# Fitting a helical minibinder to a bacterial DUF2853 protein

An arginine sits on a helix of a bacterial DUF2853 domain-containing protein, its long side chain ending in a flat, positively charged group. It shares our target site with lysines, tyrosines, asparagines and an isoleucine. Facing them is a minibinder of 90 residues.

Target sequence: MAKAADYMDNVKKYDSGASEAVIQKICNYLGIALTNRDSSLVSCSDQTEIDRVVKGFCAKKLGQNASDAQTACEAVCATMKEDRMKSRVTFYYLLAKNSGGLGQFGG

Starting binder sequence: SRAVRAVRSEFRDRVLGLEDFLDRLRRKQRAGASTGEIEELKRQLREGIRQVREISERRIRTELAGESPAVRRAFAAEVDRSLGRLARQI

The predicted pose of the binder on its target:
């Protein structure tokens, strides 16, 4: 199973205060997606992939409606623009942080 | 107890992720994805279920070692019900 330690450097690039415990819970949610390089990354140019994030994590874990979730994903894409290979762990972390949802991960 | 709450929270997060994966599988089926793509997604989901069960059984033996047998059995039953339900939907 994925270990938060492997993702901490990239997450801390965007939030130096990120806790390993919170990142581990995101890794737990992502599960088997992290065992494959393609599924461990997010392509911001692929709307089908963004739709999956909107309908899955944003809706089901963060409780966001589709419009707010789409806007949130666009904002995270902009924040992460310097990472050509965008880590799914970091992407989901920023979605949770920006929505005020980190408390759902023990944070 | 605090240990039980933490272990159940971890388990429920992992189950929610498996449910999201199952939903992706169903969307691909409805969209007419190839048989090969569907079978690969099913294989990945079955492996995910196996891994969550293994981790949960380990948590019972380790993190819940100090809990009563009734508490450990109750969580084990929750694991069996949740993962069994997912497996039947594949």
């Amino acid at each position: 199973m994925a270990k938060a330690a492997d993702y901490m450097d990239n997450v801390k690039k965007y939030d130096s205060g990120a806790s390993e415990a919170v990142i581990q819970k995101i890794c737990n949610y992502l599960g088997i997606a992290l065992t494959n390089r393609d599924s461990s990354l997010v392509s911001c140019s692929d709307q089908t992939e963004i739709d999956r994030v909107v309908k899955g994590f944003c809706a089901k874990k963060l409780g966001q409606n589709a419009s707010d979730a789409q806007t949130a994903c666009e904002a995270v894409c902009a924040t992460m623009k310097e990472d050509r290979m965008k880590s799914r762990v970091t992407f989901y972390y920023l979605l949770a942080k920006n929505s005020g949802g980190l408390g759902q991960f023990g944070g | 107890s605090r240990a039980v709450r933490a272990v159940r929270s971890e388990f429920r997060d992992r189950v929610l992720g498996l449910e999201d994966f199952l939903d992706r599988l169903r969307r691909k089926q409805r969209a007419g994805a190839s048989t090969g793509e569907i079978e690969e997604l099913k294989r990945q989901l079955r492996e995910g279920i196996r891994q969550v069960r293994e981790i949960s059984e380990r948590r019972i033996r380790t993190e819940l070692a100090g809990e009563s047998p009734a508490v450990r059995r109750a969580f084990a039953a929750e694991v069996d019900r949740s993962l069994g339900r997912l497996a039947r939907q594949i």

At the start, the binder's first helix supplies most of the interface. Its Asp13 and Asp23 form salt bridges with target Lys61 and Lys60, while its Arg14, Leu16, Phe21 and Arg24 meet target Asn28, Tyr29, Ile32 and Arg52, respectively. From the second helix, Gln51 and Ile55 rest against target Met1.

All structures and outcomes here are computed, not measured in a lab. Each trial alters the best design so far and is compared with it, and every replacement is in the binder.

## 1. What do Arg14→Leu and Leu45→Ala do together?

Prediction: The pair is expected to destabilize the complex.

On the binder's first helix, Arg14 hydrogen-bonds to target Asn28, which a leucine side chain cannot do. On the second, Leu45 only grazes target Ile32. Losing the hydrogen bond may matter, but the variant has no reliable pose, and neither replacement is tested alone. Both are dropped.

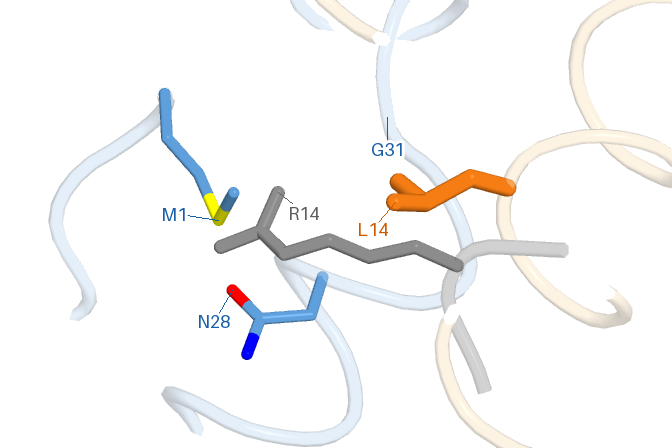
Binder Arg14→Leu, with the old side chain in gray, the new one in orange, and target Met1, Asn28 and Gly31 in blue. Dashes in these pictures mark polar contacts in a single prediction; the text counts only contacts that most of the models share.

## 2. What happens with Leu16→Ala?

Prediction: The modelled stability of the complex stays about the same.

Alanine lies against target Tyr29 from the first helix, as leucine does, so the larger side chain seems dispensable at this stage. Binder Ser9 also gains a hydrogen bond, and Asp13 a salt bridge, to target Lys25, which may offset any lost packing. Leucine stays.

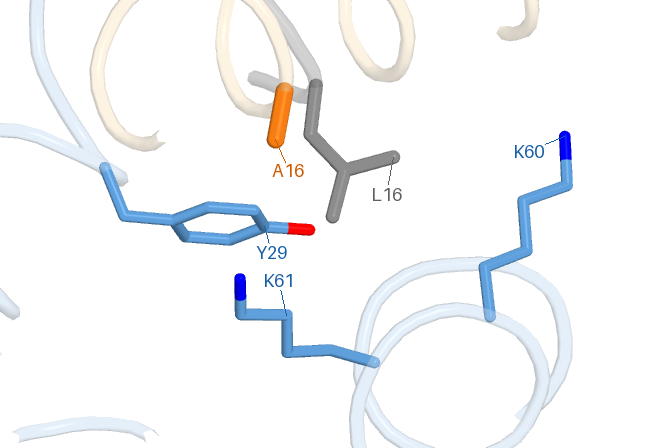
Binder Leu16→Ala beside target Tyr29, Lys60 and Lys61.

## 3. How does Glu10→Thr fare?

Prediction: This replacement is predicted to destabilize the complex.

Binder Glu10, on the first helix, only brushes target Asn28, and the variant cannot be placed with confidence, so contacts do not explain the result. Threonine removes a negative charge and is less suited to helices, either of which could contribute. It is not kept.

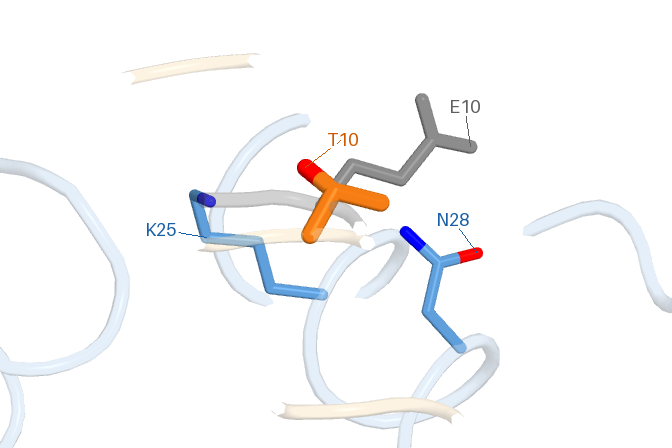
Binder Glu10→Thr with target Lys25 and Asn28.

## 4. What does Asp13→Tyr change?

Prediction: Tyrosine is expected to destabilize the complex greatly.

Binder Asp13 pairs its negative charge with target Lys61. A bulky, neutral ring cannot form that salt bridge, a plausible reason for the loss, although the new arrangement is too uncertain to inspect. Aspartate remains.

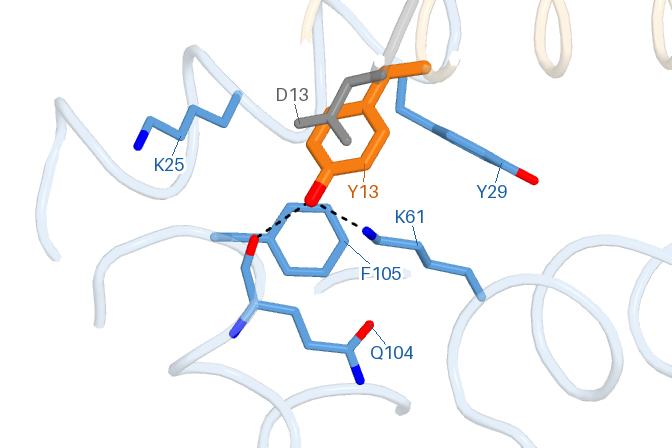
Binder Asp13→Tyr among target Lys25, Tyr29, Lys61, Gln104 and Phe105.

## 5. What comes of Gly48→Val?

Prediction: The computed effect is to destabilize the complex.

Binder Gly48, on the second helix, makes glancing contact with target Ile32. Valine's branched side chain might crowd a place where the proteins approach each other, but no dependable pose confirms this. The design keeps glycine.

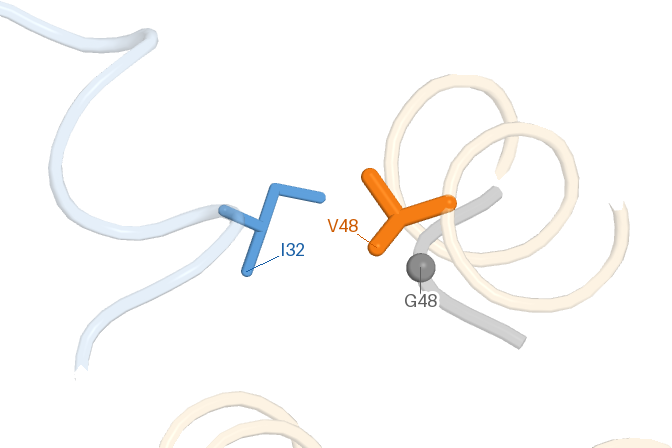
Binder Gly48→Val next to target Ile32.

## 6. How does the complex respond to Asp13→Glu?

Prediction: Glutamate is predicted to destabilize it.

This replacement keeps the charge that attracts target Lys61 and lengthens the side chain by one carbon. Its new contacts are uncertain, but the outcome suggests that reach matters as well as charge. The starting sequence is still the best design so far.

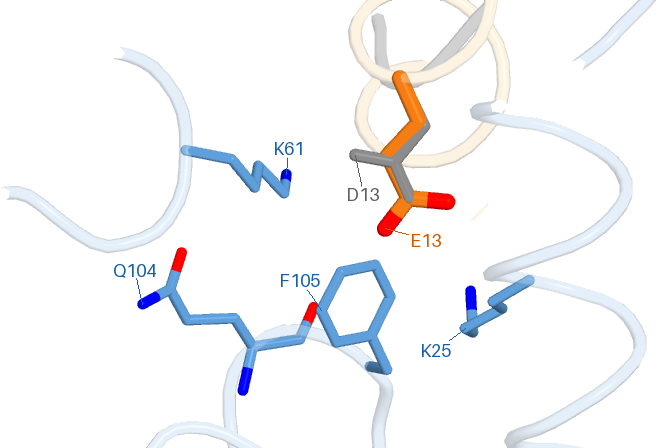
Binder Asp13→Glu with target Lys25, Lys61, Gln104 and Phe105.

## 7. What is the effect of Arg14→His?

Prediction: Histidine is expected to destabilize the complex.

Binder Arg14 lies along target Asn28 and hydrogen-bonds to it. Histidine can also form hydrogen bonds, but it is shorter, stiffer and mostly neutral, so it may be a poor stand-in. No trustworthy pose emerges, and arginine stays.

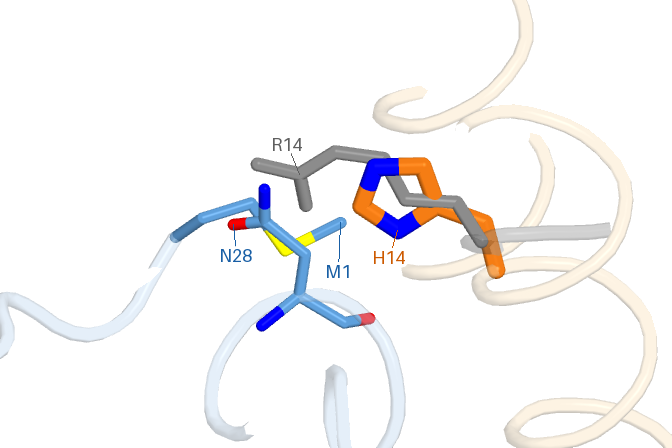
Binder Arg14→His near target Met1 and Asn28.

## 8. What happens with Gln44→Met?

Prediction: Methionine is predicted to stabilize the complex greatly.

On the binder's second helix, Gln44 scarcely reaches target Ile32, whereas Met44 settles against target Asn36, in a loop. A flexible, nonpolar chain of similar length may fit there without the cost of stripping water from glutamine's amide. This becomes the best design so far.

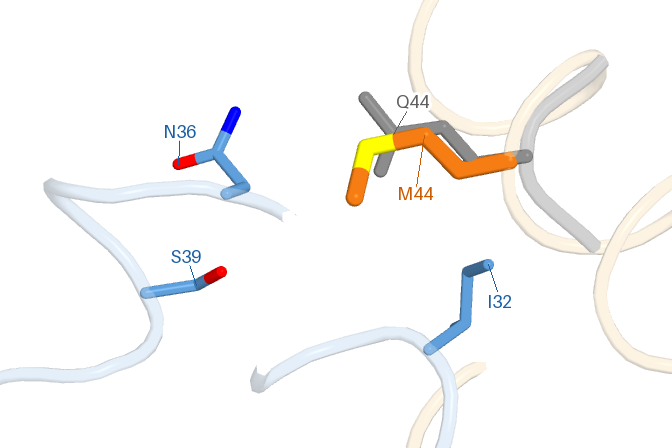
Binder Gln44→Met with target Ile32, Asn36 and Ser39.

## 9. How does Met44→Tyr fare?

Prediction: This replacement is expected to destabilize the complex sharply.

The snug contact with target Asn36 gives way to light touches on target Ile32, Thr35 and Asn36. A rigid ring apparently cannot follow this surface as methionine does, so added bulk brings no better packing. Methionine is carried forward.

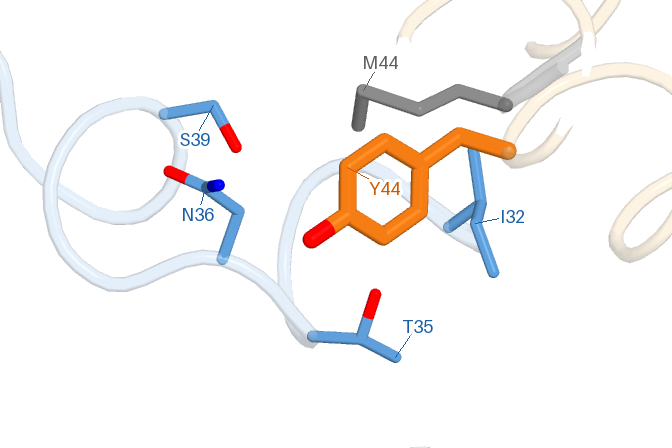
Binder Met44→Tyr beside target Ile32, Thr35, Asn36 and Ser39.

## 10. What does Asp20→Ser change?

Prediction: Serine strongly destabilizes the modelled complex.

Binder Asp20, on the first helix, only skims target Tyr29, Arg52 and Gly56, and serine holds no lasting contact. Elsewhere, binder Leu16 loses its packing against target Lys60 and Lys61, and binder Asp23 its salt bridge to Lys60. The aspartate may help seat the helix on this positive surface, and it is retained.

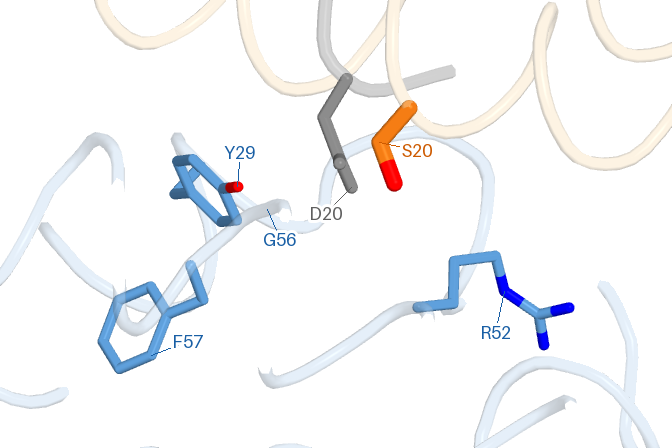
Binder Asp20→Ser among target Tyr29, Arg52, Gly56 and Phe57.

## 11. What do Arg14→Tyr and Arg24→Gln do together?

Prediction: These first-helix replacements are predicted to destabilize the complex greatly.

Binder Tyr14 keeps the packing and hydrogen bonding with target Asn28 and adds contact with target Met1. Binder Gln24 stays against target Arg52, trading a like-charge encounter for a hydrogen bond. These favorable-looking contacts do not explain the result, and neither replacement can be singled out. Both are discarded.

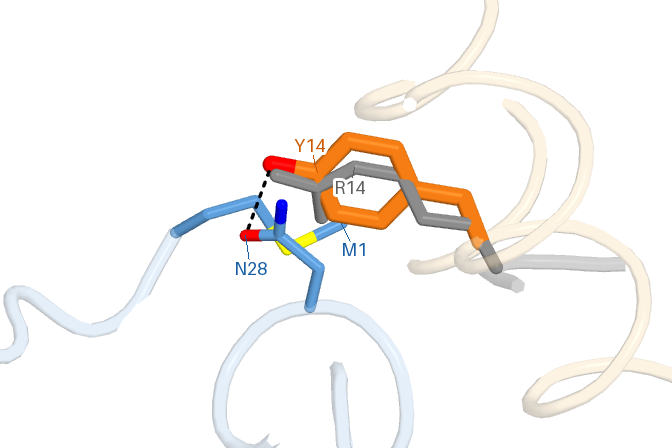
Binder Arg14→Tyr with target Met1 and Asn28.

## 12. What comes of Asp13→Trp?

Prediction: Tryptophan is expected to destabilize the complex severely.

Like tyrosine, it puts a large, uncharged ring in place of the acid that pairs with target Lys61, and the binder's placement again becomes uncertain. Taken with glutamate, these variants suggest a need for a short, negative side chain. Binder Asp13 stays.

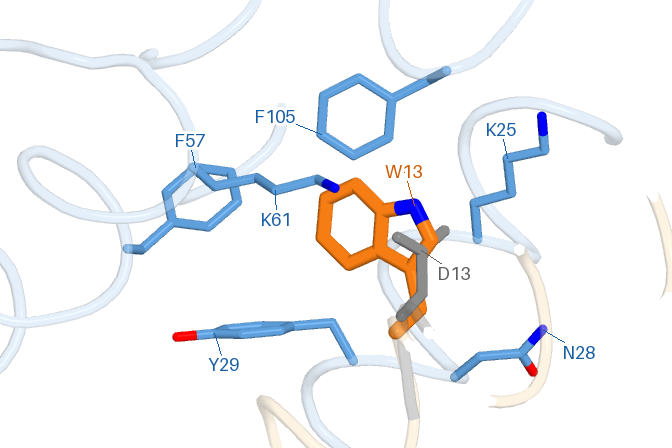
Binder Asp13→Trp amid target Lys25, Asn28, Tyr29, Phe57, Lys61 and Phe105.

## 13. How does the complex respond to Arg27→Asp?

Prediction: The charge reversal is predicted to stabilize it greatly.

On the binder's first helix, Arg27 holds a positive charge close to target Lys55. Asp27 instead forms a salt bridge with target Arg52 and nestles against it and target Thr48. Exchanging repulsion for attraction is the likely benefit.

Elsewhere, binder Asp20 gains packing and a hydrogen bond with target Tyr29. Target Lys61 gains packing from binder Asp13 but loses it from Leu16, and binder Asp23 gives up its salt bridge to target Lys60. This is the new best design so far.

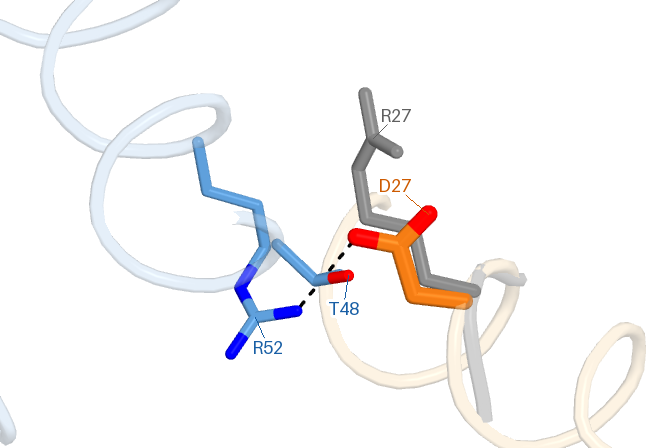
Binder Arg27→Asp with target Thr48 and Arg52, the old binder laid onto the new pose.

## 14. What is the effect of Asp20→Asn?

Prediction: Asparagine is expected to destabilize the complex strongly.

Binder Asp20 now hydrogen-bonds to target Tyr29 and sits against it and target Gly56. Asparagine, similar in size but neutral, bonds to the backbone of target Arg52 instead, and binder Leu16 loses its packing against target Tyr29. Together with the serine result, this points to a need for the charged carboxylate, which is kept.

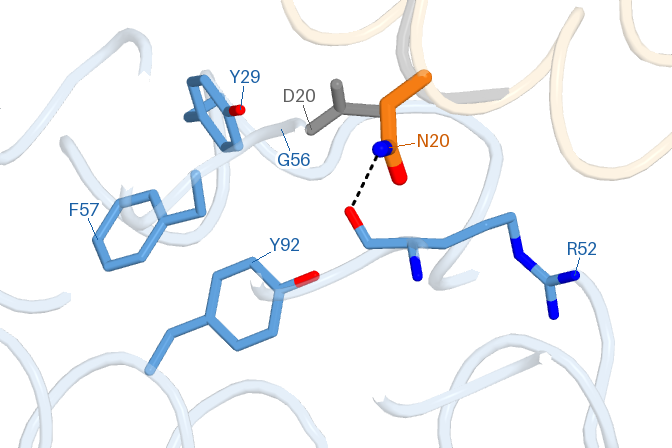
Binder Asp20→Asn among target Tyr29, Arg52, Gly56, Phe57 and Tyr92.

## 15. What do Glu10→Asp and Arg24→Leu do together?

Prediction: The pair is predicted to stabilize the complex.

Binder position 10 just brushes target Asn28 either way. Binder Arg24 by now leans on target Ser39 and Arg52 and forms a salt bridge with target Glu49, but lies near the positive target Arg52 and Arg88. Leucine keeps only the packing against Arg52.

Relief from repulsion may outweigh the losses, which include binder Arg14's hydrogen bond to target Asn28 and binder Asp20's packing against target Gly56. Neither replacement is isolated, however, so credit belongs to the pair. Both are carried forward.

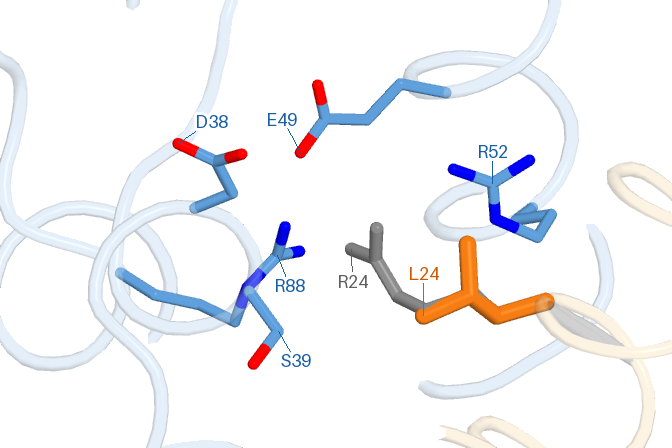
Binder Arg24→Leu with target Asp38, Ser39, Glu49, Arg52 and Arg88.

## 16. What happens with Asp23→Glu?

Prediction: The computed stability is essentially unchanged.

Both acids lie against target Arg52 and Lys55 from the first helix, and the longer glutamate adds a salt bridge to Lys55. That attraction may only repay the cost of shedding water and restraining flexible side chains. Aspartate stays.

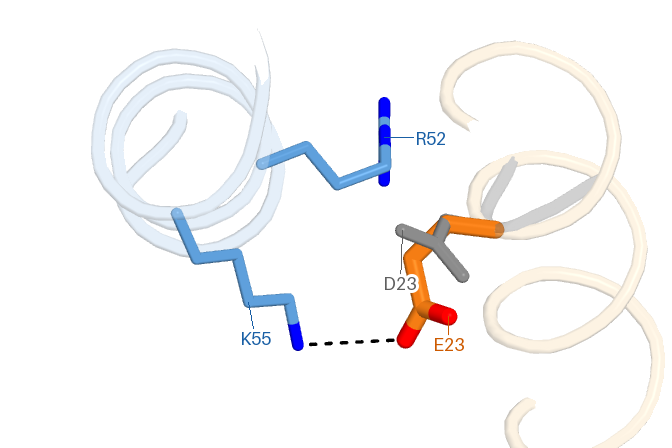
Binder Asp23→Glu beside target Arg52 and Lys55.

## What this target wants from a binder

The best design overall comes from trial 15 and carries Glu10→Asp, Arg24→Leu, Arg27→Asp and Gln44→Met. Its complex is predicted to be far more stable than the starting one, with a confidently modelled interface.

Final binder sequence: SRAVRAVRSDFRDRVLGLEDFLDLLRDKQRAGASTGEIEELKRMLREGIRQVREISERRIRTELAGESPAVRRAFAAEVDRSLGRLARQI

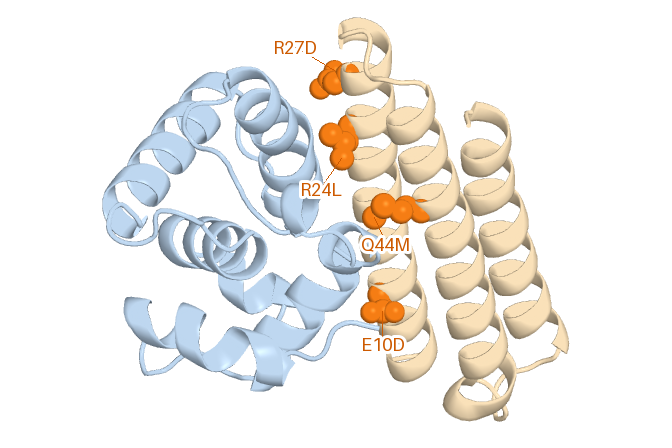
The whole final complex, with the target in pale blue, the binder in pale orange, and side chains that differ from the start as orange spheres.

The predictions favor an acidic face on the binder's first helix: Asp13 for target Lys61, Asp20 for target Tyr29, and Asp27 for target Arg52. Binder Glu19 also pairs with target Lys60, though it is never varied, and either acid serves at position 23.

Around these charges, they favor well-fitted packing, most clearly a flexible Met44 against target Asn36. Binder Leu24 against target Arg52 is favored in company with Asp10, while position 16 tolerates alanine in the starting design. Arginine is the best option tried at position 14, facing target Asn28. Binder Phe21 covers target Ile32 and Ala33, and binder Gln51 and Ile55 meet target Met1, but their importance is untested.

In the binder, the predictions argue against rings at 13 or 44, a longer acid at 13, neutral side chains at 20, threonine at 10, valine at 48, and a positive charge at 27.